# Redesigning a minibinder against methionine–tRNA ligase

The target is methionine–tRNA ligase from Candidatus Shapirobacteria, possibly a single domain of it.

Target sequence: MDQIKYDDFAKVEFLVGEIKEAIEVEGSDKLLRLQVDFGEENLRTVFSGIKKWYKPEEIVGKKTVFVTNISPRKIMGEESQAMIFGAEDESGENMSMLLLDKDLPVGSKVF

Starting binder: RSRREEIADILLEAEREGVDISEAYLRIKENNLPGPSVKLPDGNLLEVTLEDIIFFYDEYPIH

This is the structural model for those sequences.
């Protein structure tokens, strides 16, 4: 039973965000710490396990899709306030962010 | 299963029960205080290290 109702899908908020900063997390094999602009007053801190596939310099300035209404989680003294959306192949050896085909403002809704 | 993996599972359960694992990280990292002790399935108590907490976040980054 893998099907969901629209009302379940509609609970998730997806927004376009721009990665303004990215750094590796000291001692972590998997995490990057991101500062992401959603058109809000402040940037959001986002921790993401994408270090295997992306270096910080490759992703700063990119606009991509985030889940923005996930409950925040405290990670190493900071709250992680969104979740990057991505796709991977069956092996999990390759991953990609989902970039915008046409440029849209940060905070644009994804549906 | 390694001891570090066992500790990570215990930390996940503790977080789900409301324990602030991030505060434990800060106590060790910022204040040089000892980590909490956890009881393994074999009954042994182990002191949680900074590396155990970092591994926990690597394994469970969005839970």
């Amino acid at each position: 039973m893998d099907q969901i109702k629209y009302d379940d899908f509609a609970k998730v908020e997806f927004l376009v965000g721009e990665i303004k900063e990215a750094i590796e997390v000291e001692g972590s094999d998997k995490l990057l710490r991101l500062q992401v602009d959603f058109g809000e007053e402040n940037l959001r801190t986002v921790f993401s396990g994408i270090k295997k596939w992306y270096k910080p310099e490759e992703i700063v300035g990119k606009k991509t899709v985030f889940v923005t209404n996930i409950s925040p989680r405290k990670i190493m003294g900071e709250e992680s306030q969104a979740m990057i959306f991505g796709a991977e192949d069956e092996s999990g050896e390759n991953m990609s962010m989902l970039l915008l085909d046409k440029d849209l403002p940060v905070g644009s809704k994804v549906f | 299963r390694s001891r570090r993996e066992e500790i990570a599972d215990i930390l996940l359960e503790a977080e789900r029960e409301g324990v602030d694992i991030s505060e434990a990280y800060l106590r060790i990292k910022e204040n040089n205080l000892p980590g909490p002790s956890v009881k393994l399935p074999d009954g042994n108590l182990l002191e949680v290290t900074l590396e155990d907490i970092i591994f926990f976040y690597d394994e469970y980054p969005i839970h």

Every structure and outcome here reflects a model's prediction of the interface, and none comes from a laboratory measurement.

## L to A at position 26

This candidate is predicted to bind worse than the parent, the best design so far. In the binder's second helix, L26 rests against target G77, whereas A26 makes no lasting contact. Glycine leaves its backbone exposed, and alanine is probably too short to reach it. The parent stays.

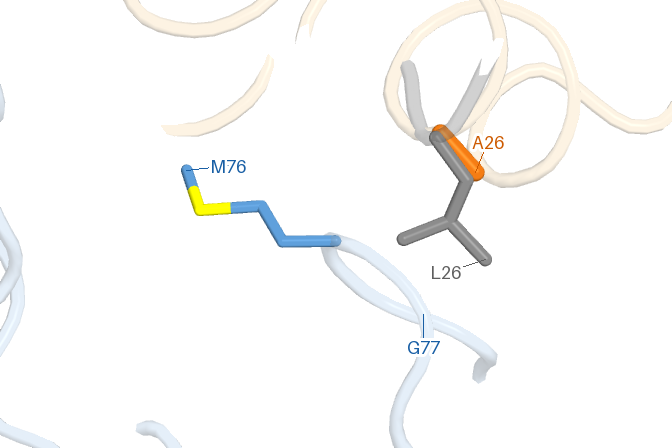
L to A at binder position 26 beside target M76 and G77, with the old side chain gray, the new one orange and target residues blue. The close-ups each come from a single predicted structure, whose polar contacts are dashed; some don't hold up in repeat predictions, and the text doesn't count them.

## E to L at position 15, L to F at position 26, K to E at position 29

Predicted binding is far worse, and the changes are dropped. In the parent, E15 in the first helix forms a salt bridge with target R73, while K29 in the second pairs with target E26. Leucine has no charge, and glutamate at 29 would face a like charge. The model cannot place this candidate reliably, so the effects of these changes, and of a ring over target G77, remain inseparable.

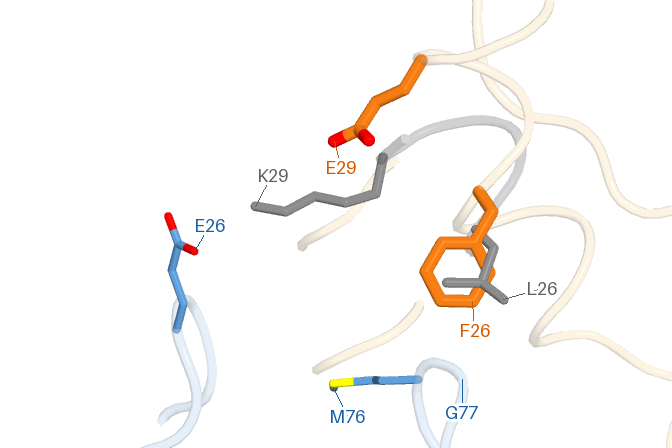
L to F at 26 and K to E at 29, overlaid on the parent's pose near target E26, M76 and G77.

## D to Y at position 20, Y to W at position 25, P to L at position 61

The combination is predicted to bind worse and is set aside. The parent's loop residue D20 pairs with target K74, its helical Y25 lies against target M76, and P61 in its tail makes a backbone hydrogen bond to target R73. Losing the charge pair or crowding the methionine could matter, but the candidate's position is too uncertain to tell.

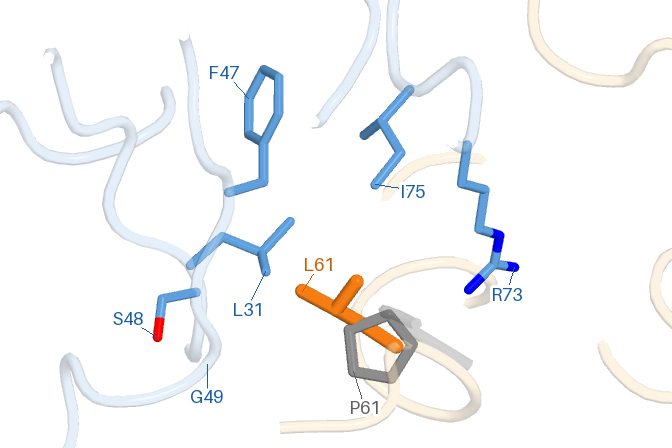
P to L at binder position 61, with target L31, F47, G49, R73 and I75.

## E to P at position 15, E to Y at position 59, I to A at position 62

Here the model expects worse binding, and the parent is kept. The changes remove the acids that pair with target R73 and K30, and shorten the tail residue that touches target M83. Proline may also disrupt the first helix. With no dependable pose, all of these remain possible causes.

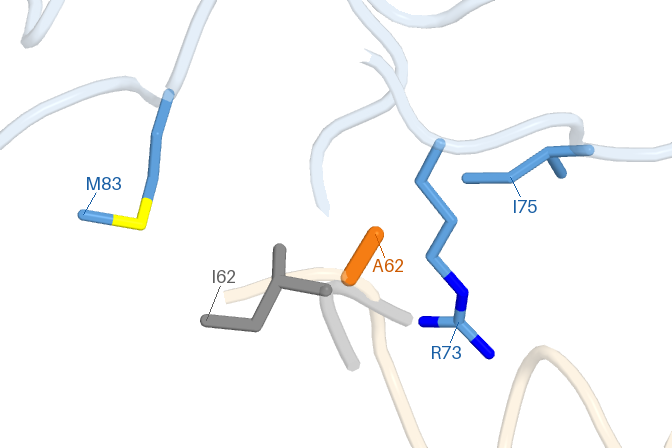
I to A at binder position 62 near target R73, I75 and M83.

## D to W at position 20, D to R at position 58, P to I at position 61

This candidate is predicted to bind far worse and goes no further. The parent's D58, in the third helix, hydrogen bonds to target S28 and the backbone of target D29. Arginine might seem a better neighbor for that acid, but it is much longer and would also approach target K30. The pose is unresolved, and losing binder D20's charge or P61's rigidity could also contribute.

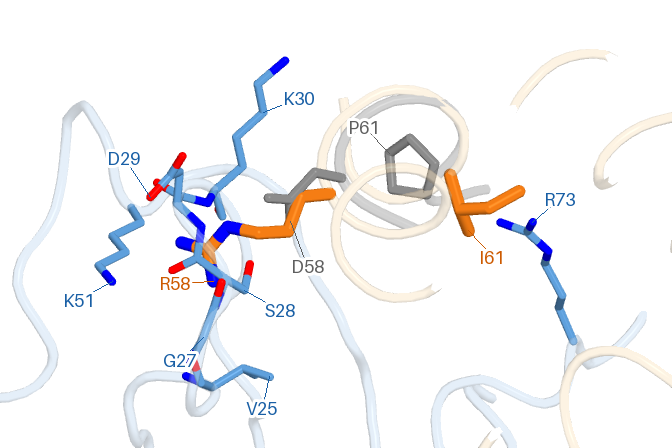
D to R at 58 and P to I at 61, superimposed on the parent's pose by target S28, D29, K30 and R73.

## S to L at position 22

One change is enough for far worse predicted binding. Binder S22, in the second helix, nestles against target K74 and hydrogen bonds to the backbone of target G77. Leucine adds bulk and has no hydroxyl. No reliable pose emerges, but the result suggests a tight site suited to a small polar residue. Serine stays.

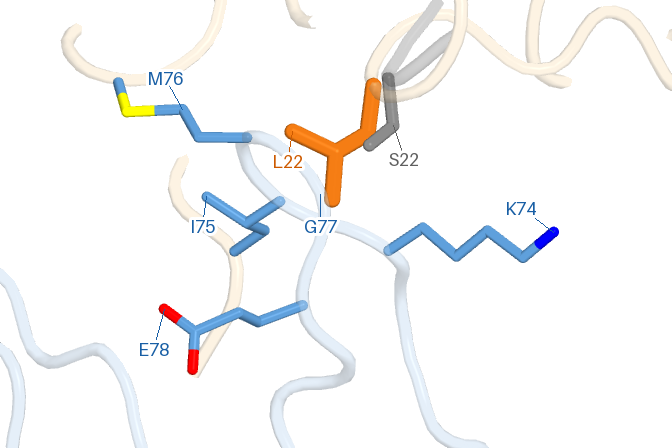
S to L at binder position 22, laid onto the parent's pose along target K74 to E78.

## Y to T at position 57, D to E at position 58, I to D at position 62

The prediction is for far worse binding, so the parent stands. Its Y57, in the third helix, covers target R73, I75 and M76 and hydrogen bonds to the backbone of target K74. Threonine offers much less surface. The other changes lengthen the acid by target S28 and put a charge where the parent touches target M83. The pose is too doubtful to separate these effects.

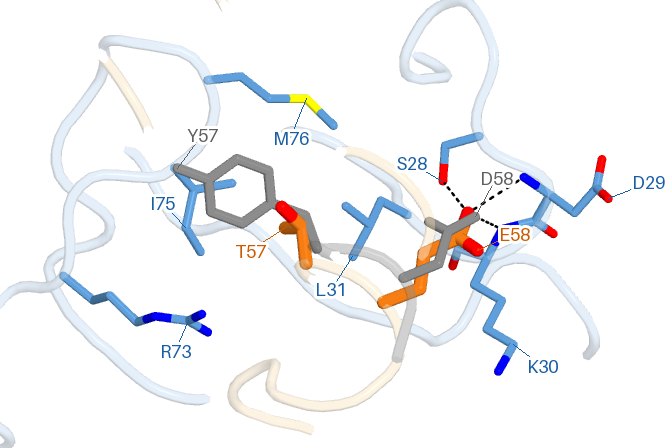
Y to T at 57 and D to E at 58, among target S28, D29, K30, R73, I75 and M76.

## Y to G at position 57

Removing this side chain alone gives a candidate predicted to bind far worse, with no settled pose. Glycine cannot cover target I75 and M76, and it tends to destabilize helices. Together with the threonine candidate, this points to a need for a large side chain here. Y57 is retained.

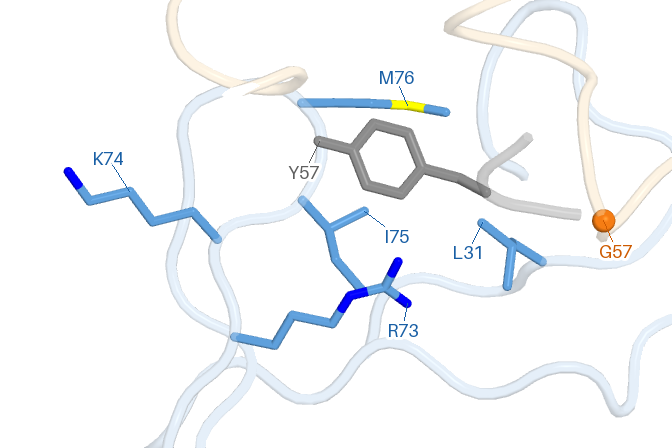
Y to G at binder position 57, overlaid on the parent's pose near target R73, K74, I75 and M76.

## L to F at position 26, D to N at position 58, P to D at position 61

These changes are predicted to make binding far worse, and none is kept. Asparagine would remove the like-charge pairing with target D29, but any benefit is invisible alongside a ring near target G77 and a new acid in the tail. The model finds no trustworthy arrangement from which to assign a cause.

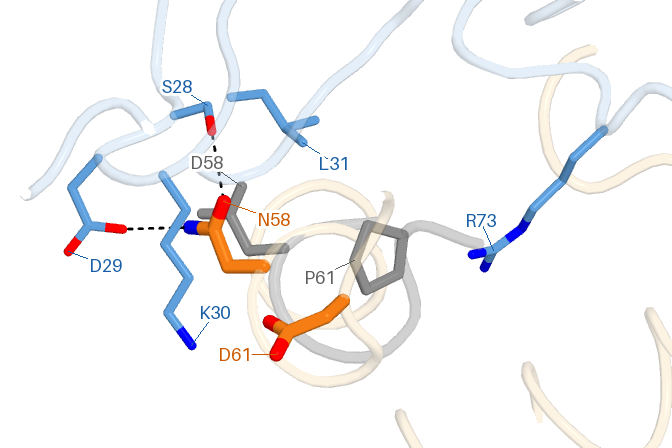
D to N at 58 and P to D at 61, with target S28, D29, K30, L31 and R73.

## L to M at position 26, I to W at position 62, H to W at position 63

This candidate is predicted to bind better and becomes the parent. Binder M26 preserves the contact with target G77. In the tail, W62 keeps target M83 and adds R73, while W63 settles against target I70, where histidine only grazed R73. Binder S22 also gains a hydrogen bond to the backbone of target M76. Broad rings suit such greasy side chains, although no single change can take the credit.

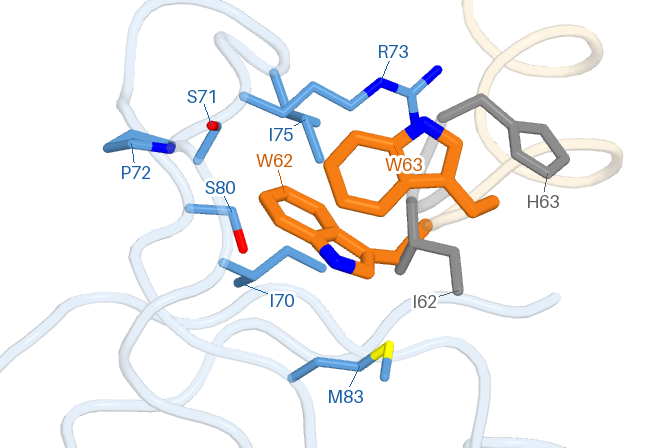
I to W at 62 and H to W at 63, near target I70, R73 and M83.

## A to V at position 24, W to M at position 62, W to H at position 63

Predicted binding is about the same, and the parent remains. Position 24, in the second helix, has no steady target contact with either residue. Binder M62 holds target M83 but releases R73, and H63 leans on target R73 instead of I70. The tryptophans therefore look replaceable at this stage, which cautions against attributing the previous gain to them alone.

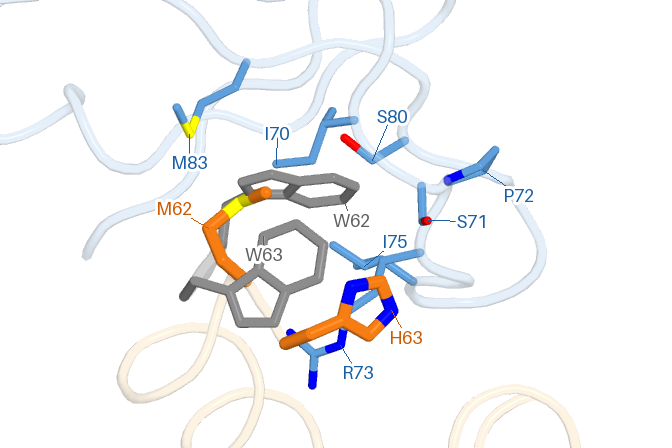
W to M at 62 and W to H at 63, with target I70, R73 and M83.

## R to E at position 27, Y to W at position 57, P to A at position 61

The model predicts better binding, and all three changes carry forward. Position 27, in the second helix, stays out of contact. Binder W57 covers target I75 and M76, giving up tyrosine's contacts with R73 and K74. Binder A61 loses the backbone bond to target R73 and only brushes its surroundings.

Elsewhere, binder S22 reaches target I75, binder M26 reaches target M76, and binder W62 forms a backbone-to-backbone hydrogen bond with target G49. Removing proline may free the tail to settle there. The gain comes even though binder E15 and K29 lose their salt bridges.

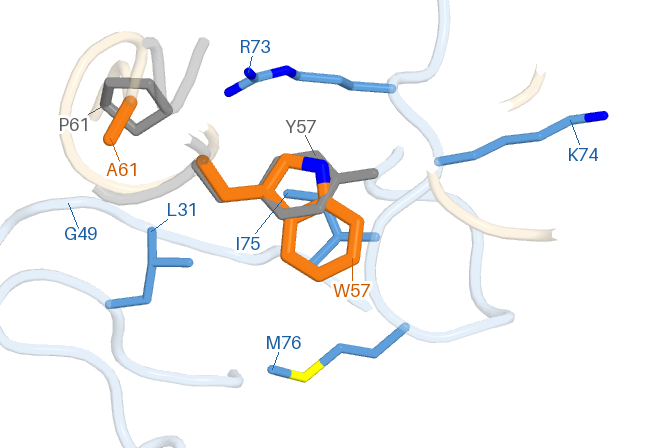
Y to W at 57 and P to A at 61, near target G49, R73, I75 and M76.

## D to N at position 20, D to Q at position 58, A to H at position 61

Far worse binding is predicted, so the parent is unchanged. Binder N20 scarcely reaches target K74, the aspartate's salt-bridge partner. Binder Q58 still bonds to target S28 but loses the backbone-mediated bonds to target D29 and K30. Binder H61 gains contacts with target F47 and I75, and E15 recovers its salt bridge.

Meanwhile, binder W62 and W63 lose their backbone bonds to target G49 and I84, and W63 leaves target I50. The new contacts may come at the cost of displacing the tail.

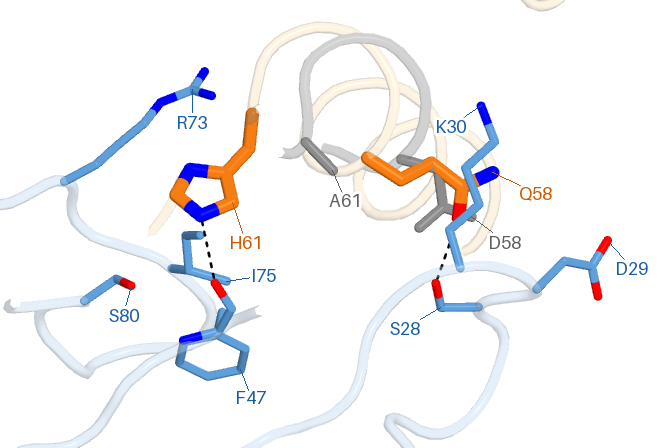
D to Q at 58 and A to H at 61, among target S28, D29, K30, F47 and I75.

## P to A at position 36

With this single change the binder is predicted to bind better, giving a new parent. Position 36 lies in the first strand, and neither residue makes steady contact with the target. Binder E15 regains its salt bridge to target R73, while binder I54 loses touch with target M76. These shifts do not clearly explain the gain, which may arise through the binder's own fold.

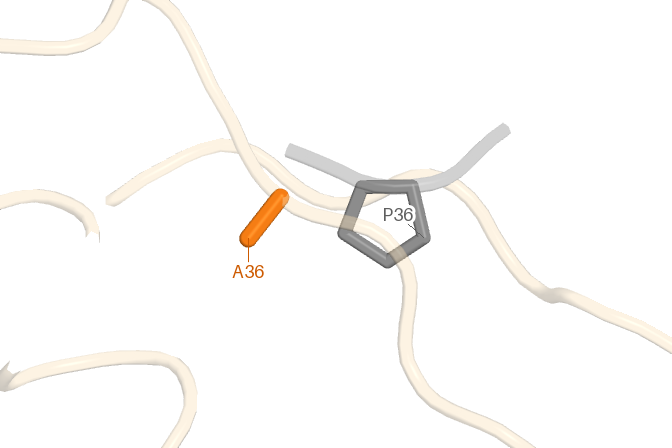
P to A at binder position 36, with no target residue close enough to draw.

## D to E at position 9, E to N at position 30, E to Y at position 47

The candidate is predicted to bind about as well as the parent, which stays. These positions lie in the first helix, second helix and second strand. None engages the target before or after, consistent with the neutral result.

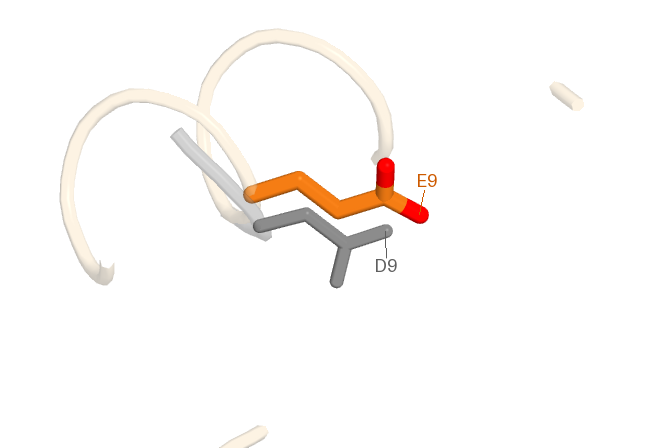
D to E at binder position 9, with no target residue nearby.

## D to E at position 9, L to V at position 46, E to K at position 59

Little changes in predicted binding, and the parent is retained. Position 9 and strand position 46 make no steady target contact. Binder E59, in the third helix, no longer holds its original salt bridge to target K30, which may explain why reversing its charge is tolerated.

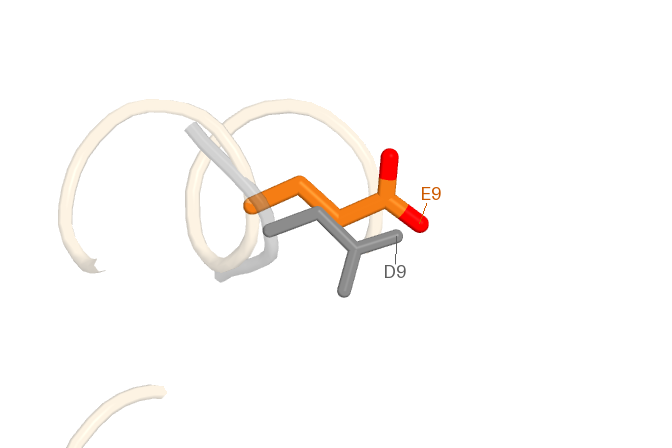
D to E at binder position 9, too far from the target for any of its residues to appear.

## W to F at positions 57, 62 and 63

The smaller rings are predicted to bind far worse and are not adopted. Much of the interface survives: binder F57 still covers target I75 and M76, and the tail keeps its backbone bonds to target G49 and I84. However, F62 loses target R73, and F63 loses target A87 and the bond to S48, while picking up target W53. Binder I54 and E59 regain contacts with target M76 and K30. Phenylalanine may fill these sites less completely, but the responsible position is unknown.

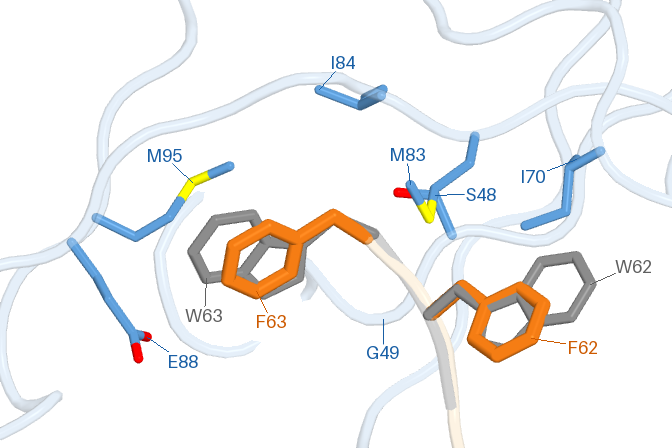
W to F at 62 and 63, with target S48, G49, I70, M83, I84, E88 and M95.

## E to D at position 15, K to E at position 29, D to E at position 58

This set is predicted to bind far worse, and the parent stays. Binder D15 still pairs with target R73, and E58 keeps its hydrogen bonds while reaching target L31. Binder K29, which in this parent again pairs with target E26, loses that bridge on becoming an acid. Binder S22 also loses target I75, and W63 loses target I50 and G86. Charge repulsion is a plausible cause, though a shift from the altered acid lengths could contribute.

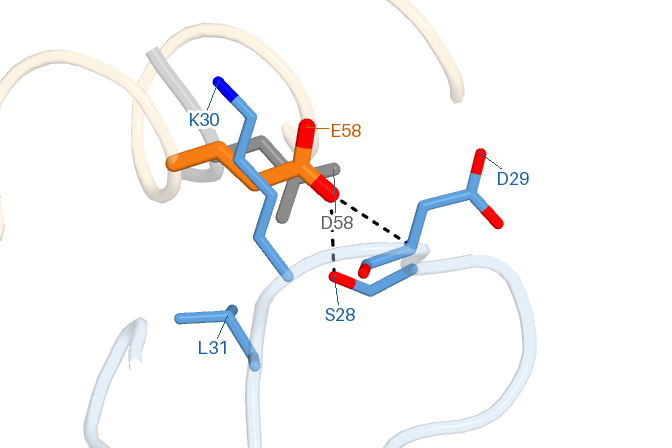
D to E at binder position 58 beside target S28, D29, K30 and L31.

## The final design

The best design is the candidate made by changing P to A at position 36. It also carries M26, E27, W57, A61, W62 and W63. It has a confidently modelled interface and is predicted to bind far better than the starting binder.

Final binder: RSRREEIADILLEAEREGVDISEAYMEIKENNLPGASVKLPDGNLLEVTLEDIIFFWDEYAWW

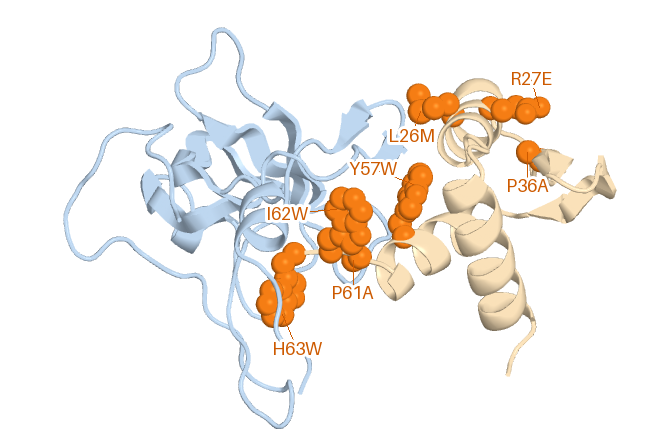
The final complex, with the target pale blue, the binder pale orange and side chains that differ from the start shown as orange spheres.

## What this target wants from a binder

The predictions favor close coverage of the target loop from R73 to G77. The clearest evidence is for a small polar serine at binder position 22, a large aromatic residue at 57, and a side chain at 26 long enough to reach target G77, such as leucine or methionine. Binder Y25 adds packing on target M76.

The favored tail has alanine at 61, followed by tryptophans whose backbones bond to target S48, G49 and I84. Their rings lie against target I70, R73 and M83 from position 62, and around target I50 and M95 from position 63. Alanine is also preferred to proline at binder position 36, away from the interface.

Around these contacts, the best design keeps binder acids at 15 and 20 for target R73 and K74, and a lysine at 29 for target E26. Binder I54 and D58 meet the target loop around S28. Every candidate replacing D58 is predicted to bind far worse, despite its proximity to target D29, though each carries other changes too.

The predictions argue against leucine's bulk at 22, very small residues at 26 or 57, and exchanging all three tryptophans for phenylalanine. Less certainly, they discourage neutralizing D20 or reversing the charge at 29.